# Side-chain swaps in a nanobody against a GAF domain containing protein

Target, a GAF domain containing protein: MEKLHGIEVAKEGEFYGKLVAEAKALIDGEDDLIANAANVASLVFHALNERRPNAVNWVGFYFVRGTPPILVLGPFQGKIACLRIPKGRGVCGGAWEKRETLLVKDVHAFPGHIACDSASNSEIVVPIISPITNVVGVFDIDSPTVNGLNEEDAAGLEAIANVLAKEGKWVQLNY

Starting nanobody: QVQLVESGGGLVQPGRSLRLSCAASGYISRFIIMAWYRQAPGKQRELVASIFSSGSTNYADSVKGRFTISRDNGKNTVYLQMNSLKPEDTAVYYCNVVYTDYWGQGTQVTVSS

In silico complex, binder last:
């Protein structure tokens, strides 16, 4: 079933306005976290690389899991990655700890960067903050280019993460 | 989540000025893009101006040179300075976080001939 019209379009960033609408449609009617995260990672990975070839080399999720809590690799597109990231470590652990999106224009200048893939040169990590619980995971996007990601990318990727975070589609994982 | 509250609307004569404010509260990312939209009776809501956290701005052609968007990141507040107002600027003005469905309730601007 096609979504009804009514999506308001901002003049600038037509790309992210459309991508957010696609993400909403993609997850509509599906409540499974793994399925939705896998599809959103694929959607974002391919959309960014269609916009510019080699724009990104990794798009994926880490989920806060376990006791004591740690970020554990979730669904992703790209090469193999770190399996577990402690709070406060690297860009992903930093975004979790600070409860804020980190835009890292050059990962080699970021103190404590964890180099899971040496091809990554810039990175955005968006914490996913559930209304029911605190930070439930992170949305991580890597580019092979220094300054390959900008503040409009951060705003758009935050909006996509918010689509996933809304309406209780996230559940704290206790695996 | 994010709450947006607009203020500063009113009734003014053509050629005069108004300044709108939008106070944002709740979880505020430093990367959000803020925008003013307007909706006249019987028309679709349209973008008026937007501003990045860096201060970069964009304007609808119909308001370029007359309207100025600005932000005070310390107060999480966005402003729209509207100079040389025309009757066609009459609308409800809404504040929005771009790419999201976070909207203010709107503030009426009426430019009477």
């Amino acid at each position: 079933m096609e979504k009804l019209h009514g999506i308001e379009v901002a003049k600038e960033g037509e790309f992210y306005g459309k991508l957010v609408a696609e993400a909403k449609a993609l997850i509509d009617g599906e409540d499974d976290l793994i399925a939705n995260a896998a599809n959103v990672a694929s959607l974002v990975f391919h959309a960014l690389n269609e916009r510019r070839p080699n724009a990104v080399n990794w798009v994926g999720f880490y989920f806060v899991r376990g006791t004591p809590p740690i970020l554990v690799l979730g669904p992703f597109q790209g090469k193999i990655a770190c399996l577990r990231i402690p709070k406060g470590r690297g860009v992903c652990g930093g975004a979790w700890e600070k409860r804020e999106t980190l835009l890292v224009k050059d990962v080699h200048a970021f103190p404590g960067h964890i180099a899971c893939d040496s091809a990554s040169n810039s990175e955005i990590v968006v914490p996913i903050i559930s209304p029911i619980t605190n930070v439930v995971g992170v949305f991580d996007i890597d580019s092979p280019t220094v300054n390959g990601l900008n503040e409009e990318d951060a705003a758009g990727l935050e909006a996509i993460a918010n689509v996933l975070a809304k309406e209780g589609k996230w559940v704290q994982l206790n695996y | 989540q994010v709450q947006l509250v607009e203020s500063g609307g009113g009734l003014v004569q053509p050629g005069r000025s108004l300044r709108l404010s939008c106070a944002a509260s709740g979880y505020i990312s430093r990367f959000i893009i803020m925008a003013w939209y307007r909706q006249a009776p019987g028309k679709q809501r349209e973008l008026v101006a937007s501003i990045f956290s860096s201060g970069s701005t964009n304007y609808a052609d119909s308001v370029k040179g007359r309207f100025t968007i600005s932000r005070d990141n310390g107060k999480n507040t966005v402003y729209l300075q509207m100079n040389s107002l025309k009757p066609e600027d009459t609308a409800v003005y809404y504040c929005n976080v771009v790419y999201t469905d976070y909207w203010g309730q709107g503030t009426q601007v009426t430019v009477s001939s």

All structures and binding outcomes described here were predicted by computation, and none was measured.

## Trial 1: I33Y

The binder's Ile33, in CDR1, lay against the target's Glu152 and Ala155. With tyrosine there, the design ranked far better and became the parent, the best design so far and the basis for further swaps.

Tyr33 touched only Ala155, but the binder shifted. Its Tyr27, Ile28 and Arg30 reached the target's Pro131, Asn162 and Glu100, respectively, while its Phe31 left the target's Thr101, Leu103 and Glu151. The benefit probably came from this repositioning.

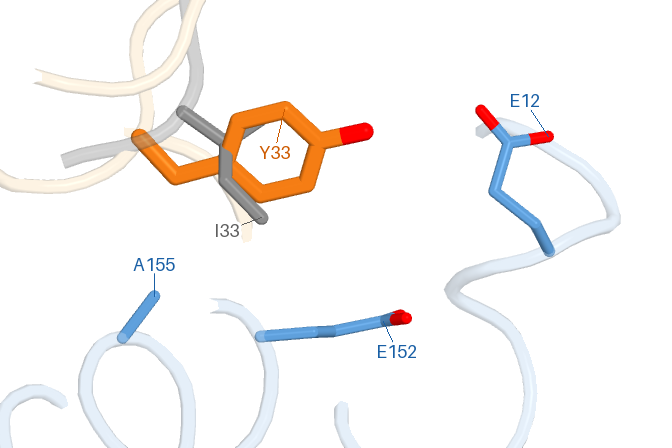
I33Y, with the old side chain in gray, the new one in orange, and target residues Glu12, Glu152 and Ala155 in blue. Here and below, any dashes link polar atoms that lie close in one sampled model; the discussion ignores those that don't recur across predictions.

## Trial 2: R30L and Y99L

The binder's Arg30 formed a salt bridge with the target's Glu100. Its Tyr99, in CDR3, rested on the target's Gly13, Tyr16, Ala155 and Gly156 and hydrogen-bonded to Glu152. Replacing both with leucine had a strongly negative predicted effect.

No reliable pose emerged. Leucine supplies neither a charge nor a hydroxyl-bearing ring, and either loss could have been responsible.

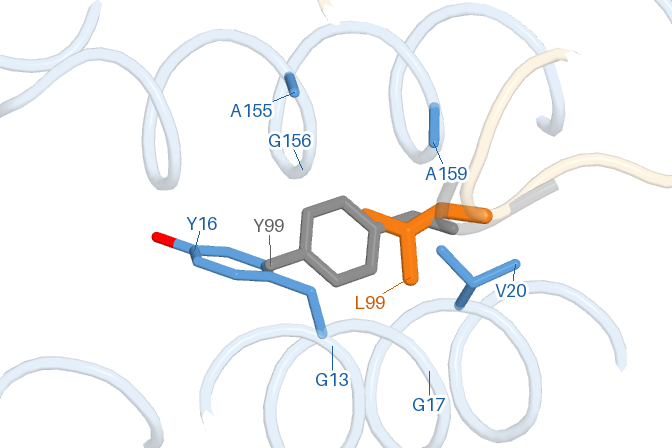
Y99L among target residues Gly13, Tyr16, Ala155 and Gly156.

## Trial 3: F31A and Y102P

The binder's Phe31 only grazed the target's Glu158, whereas Tyr102, in CDR3, lay against the target's Asn162 and hydrogen-bonded to it. The double swap ranked far lower than the parent.

The variant could not be placed with confidence. Proline lacks the hydroxyl and constrains the backbone, making it a plausible cause, although F31A may have contributed.

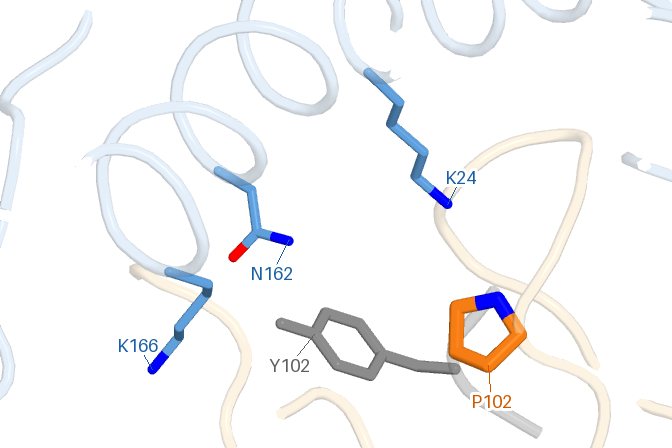
Y102P near target residues Lys24, Asn162 and Lys166.

## Trial 4: S53T

Ser53, in the binder's CDR2, had no lasting contact with the target. Threonine left the ranking essentially unchanged and was not kept.

It found no partner either, so its extra methyl group presumably mattered little. Elsewhere, the binder's Tyr27 picked up the target's Thr133.

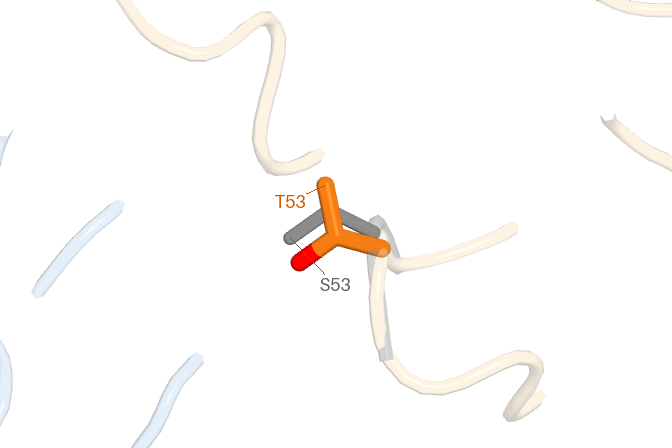
S53T, with no target residue near enough to be drawn.

## Trial 5: Y99W and T100P

In CDR3, Tyr99 sat against the target's helices and bonded to Glu152, while neighboring Thr100 touched the target's Ala159. This pair of swaps underperformed badly in silico.

No dependable pose was found. Tryptophan may have been too bulky, or proline may have bent the loop, but the trial could not separate the two.

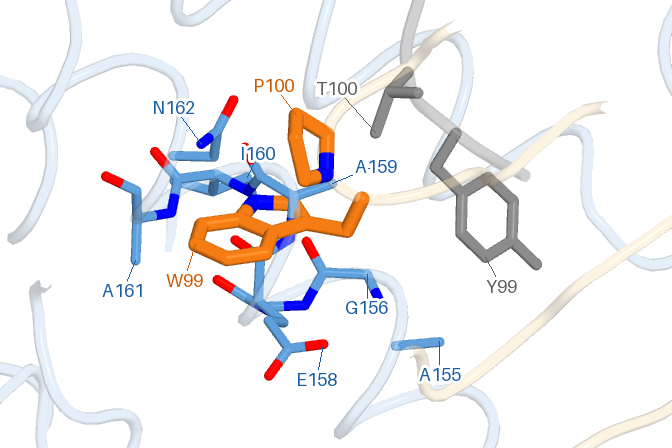
Y99W and T100P overlaid on the parent's pose, beside target residues Ala155 to Asn162.

## Trial 6: S54I

Ser54, in CDR2, hydrogen-bonded to the target's Glu151. The isoleucine variant ranked far worse.

Ile54 still touched Glu151 but made no hydrogen bond. The pose moved, separating the binder's Ile28 from the target's Asn162. A hydrocarbon was probably a poor substitute for a hydroxyl beside a carboxylate.

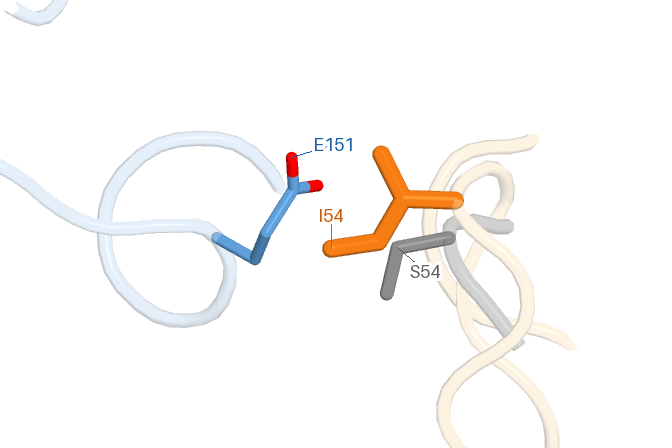
S54I next to the target's Glu151.

## Trial 7: I28M

Ile28, in CDR1, leaned on the target's Glu158 and Asn162. Methionine ranked about level with it, and the parent was retained.

Met28 touched only Glu158, suggesting that this position's contact with Asn162 was dispensable.

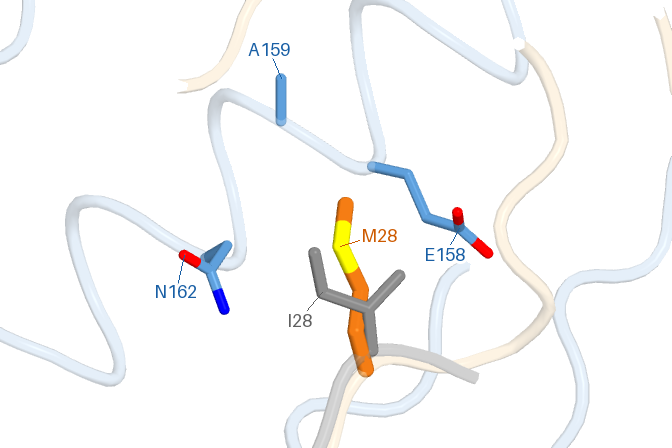
I28M with target residues Glu158, Ala159 and Asn162.

## Trial 8: F31L and F52G

The binder's Phe31 brushed the target's Glu158, and its Phe52, in CDR2, covered the target's Glu151 and Glu152. Together, the swaps ranked far below the parent.

The modelled complex had no trustworthy pose. Removing the more engaged ring at position 52 seemed the likelier cause, though neither swap was tested alone.

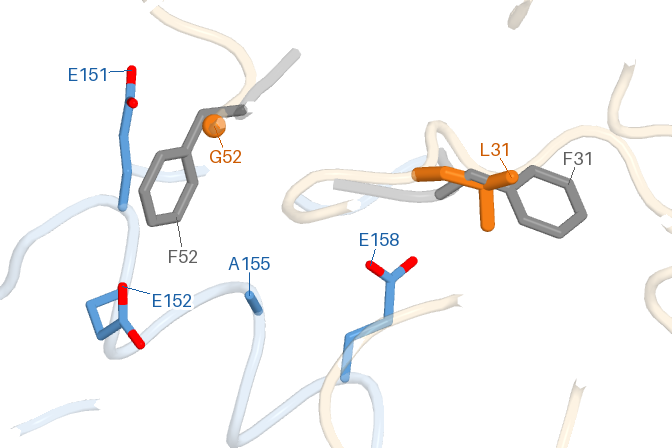
F52G and F31L with target residues Glu151, Glu152, Ala155 and Glu158.

## Trial 9: S29Y

Ser29, in CDR1, hydrogen-bonded to the target's Thr101 and Glu158. The predicted effect of tyrosine was roughly neutral, and the swap was not carried forward.

Tyr29 exchanged those bonds for packing against the target's Arg99, Glu100, Ile129 and Glu158, while its neighbors in the loop gave up some contacts. Gains and losses apparently canceled.

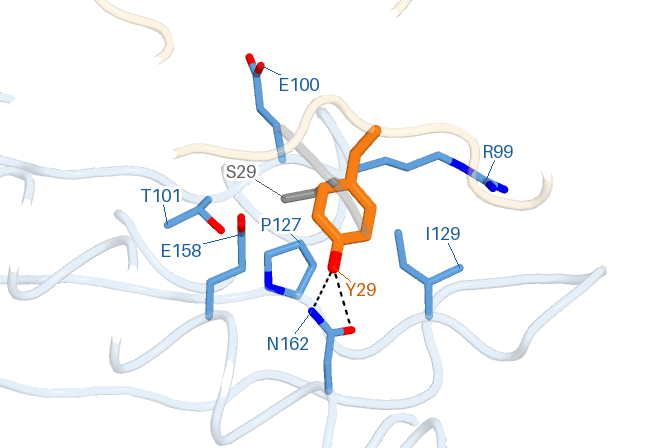
S29Y among target residues Arg99, Glu100, Thr101, Ile129 and Glu158.

## Trial 10: F52D

The binder's Phe52 lay over the target's Glu151 and Glu152. With aspartate in its place, the design ranked much lower.

Asp52 held no stable contact, probably because the glutamates repelled it. The binder slid toward its starting arrangement, with Phe31 back on the target's Thr101, Leu103 and Glu151 and the CDR1 gains of trial 1 undone.

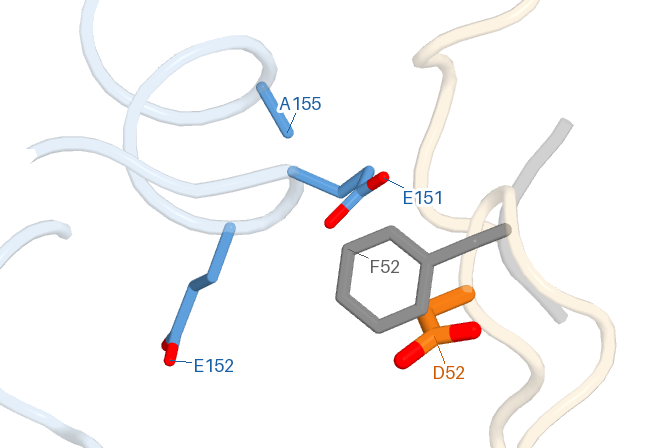
F52D with target residues Glu151, Glu152 and Ala155.

## Trial 11: S50A

Ser50, in CDR2, made no persistent contact with the target. The alanine variant underperformed the parent by a wide margin in silico.

Ala50 made none either, yet CDR1 reverted much as in trial 10. Direct contacts did not explain this; the hydroxyl may have supported the binder's own structure.

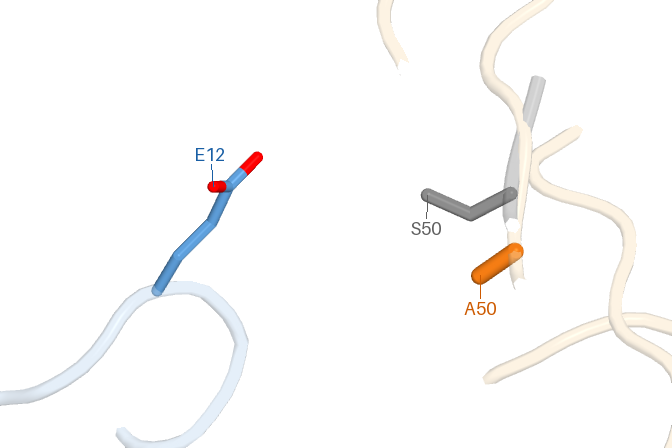
S50A and the target's Glu12.

## Trial 12: S54F

This swap put phenylalanine in place of the binder's Ser54, the hydrogen-bond partner of the target's Glu151. Its predicted effect was large and negative.

Phe54 touched the target's Leu103 and Glu151, and the pose shifted, pulling the binder's Arg30 off the target's Thr101. As with isoleucine, nonpolar contact apparently could not replace a small hydrogen-bond donor.

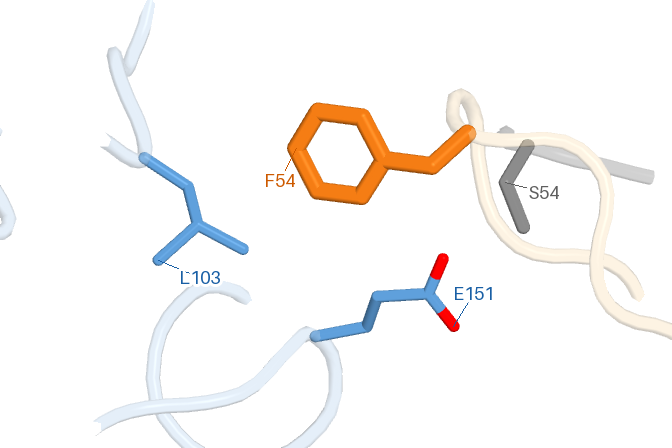
S54F beside target residues Leu103 and Glu151.

## Trial 13: Y27Q and Y33S

In CDR1, Tyr27 rested on the target's Ile129 and Pro131, and Tyr33 on the target's Ala155. The double swap far outperformed the parent in silico and replaced it.

In a shifted pose, Gln27 lay along the target's Ile129, Ser130 and Pro131, hydrogen-bonded to the backbone of Ile129 and Ala165, and used its own backbone to bond to Asn162. Ser33 kept the Ala155 contact and bonded to the target's Glu158 through both side chain and backbone. The backbones of the binder's Ile28 and Arg30 also engaged the target's Arg99. This polar network probably drove the gain, but neither swap could be credited alone.

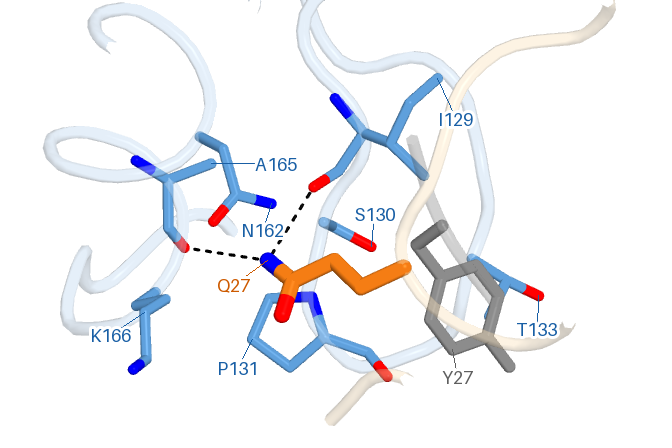
Y27Q with target residues Ile129, Ser130, Pro131, Asn162 and Ala165.

## Trial 14: S33G and V98L

The binder's Ser33 bonded to the target's Glu158, and both it and Val98, in CDR3, touched the target's Ala155. The variant ranked far worse than the new parent.

Gly33 and Leu98 made only glancing contacts, and a change in pose cost Gln27 its packing on the target's Ile129 to Pro131. The missing hydroxyl, the longer leucine or both may have unseated the binder.

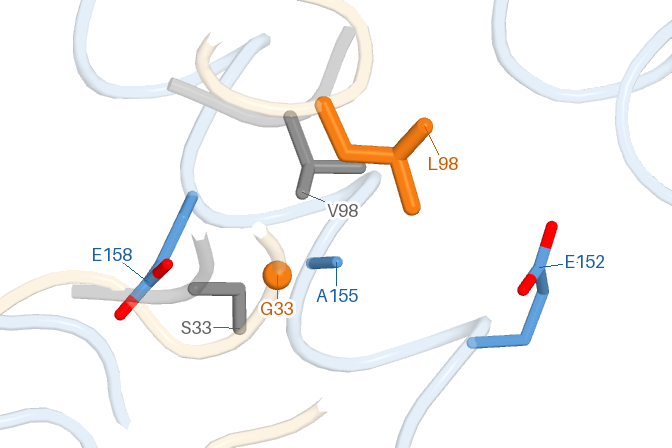
S33G and V98L near target residues Glu152, Ala155 and Glu158.

## Trial 15: Y102T

The binder's Tyr102 both touched and hydrogen-bonded to the target's Asn162. Threonine sent the design far lower in the ranking.

Thr102 had no regular partner, probably being too short to reach. The binder's Gln27 also lost its bonds to the target's Ile129 and Asn162, hinting that Tyr102 helped hold CDR1 in position.

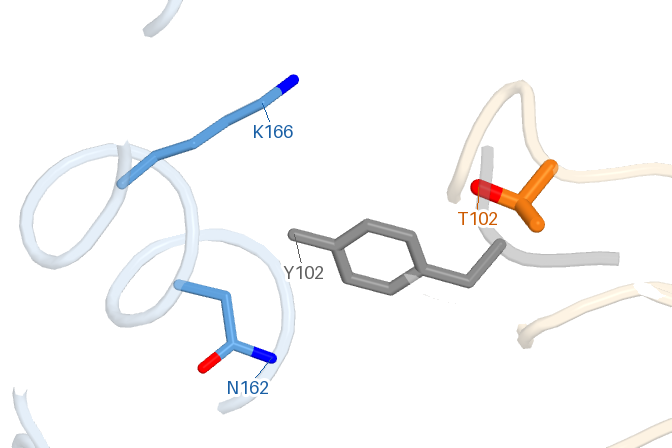
Y102T beside target residues Asn162 and Lys166.

## Trial 16: Y99K

The binder's Tyr99 still sat on the target's Gly13, Tyr16, Ala155 and Gly156 and bonded to Glu152. For lysine, the predicted effect was sharply negative.

No convincing pose remained. Although lysine could in principle pair with Glu152, its flexible, charged chain was probably ill suited to a surface that had accommodated a flat ring.

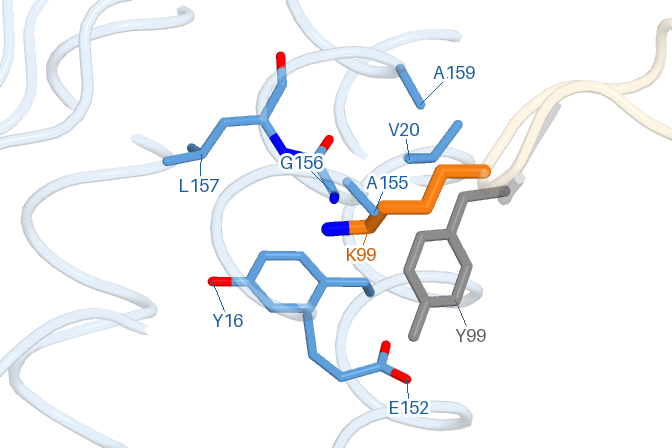
Y99K overlaid on the parent's pose, with target residues Tyr16, Val20, Glu152, Ala155 and Gly156.

## Trial 17: F52W and S56V

In CDR2, Phe52 contacted the target's Glu151, Glu152 and Ala155, and Ser56 hydrogen-bonded to Glu151. The two swaps ranked much worse and were discarded.

Trp52 lost Glu152, Val56 touched Glu151 without bonding to it, and the binder's Gln27 lost its packing on the target's Ile129. Removing a hydroxyl beside Glu151 echoed the swaps at position 54, although the larger ring may also have hurt.

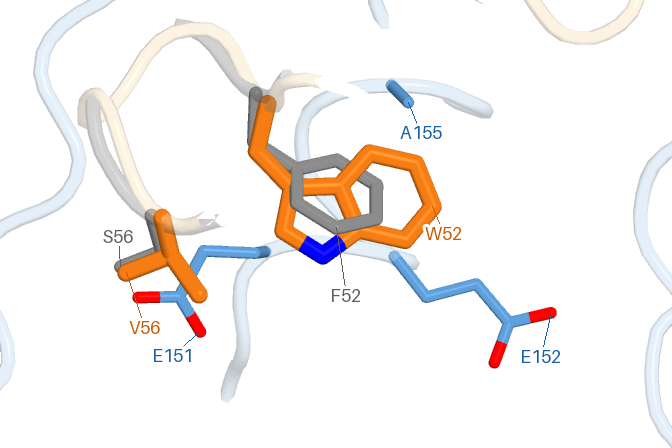
F52W and S56V with target residues Glu151, Glu152 and Ala155.

## The final design and the target's preferences

The best design came from trial 13. It differed from the start by Y27Q and I33S and ranked far higher, with a confidently predicted interface.

Final nanobody: QVQLVESGGGLVQPGRSLRLSCAASGQISRFISMAWYRQAPGKQRELVASIFSSGSTNYADSVKGRFTISRDNGKNTVYLQMNSLKPEDTAVYYCNVVYTDYWGQGTQVTVSS

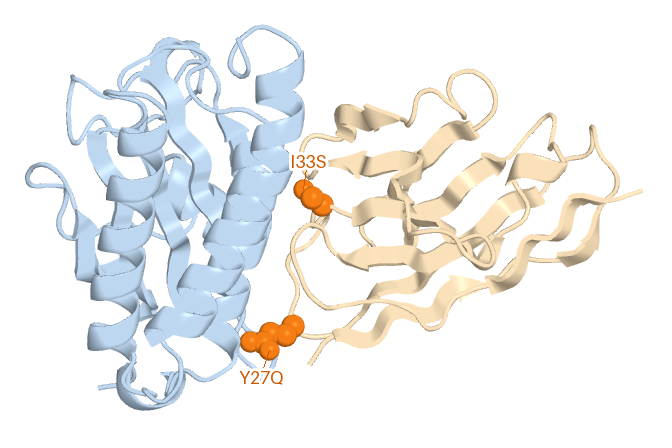
The final complex, with the target in pale blue, the binder in pale orange, and the side chains changed by Y27Q and I33S as orange spheres.

The predictions favored a binder that met the target's helix from Glu151 to Asn162 with both aromatic rings and small hydrogen-bond donors. The binder's rings were Phe52 over Glu151 and Glu152, Tyr99 against Ala155 and Gly156, and Tyr102 at Asn162. Its donors were Ser54 and, less certainly, Ser56 at Glu151. In CDR1, the favored pair was Gln27, reaching the target's backbone, with Ser33, bonding to the target's Glu158.

Binder positions 28, 29 and 53 tolerated the swaps tried on the earlier parent. The predictions disfavored an acid at 52, bulky nonpolar groups at 54, lysine at 99 and a short side chain at 102. They also favored keeping Ser50, even though it had no steady partner on the target.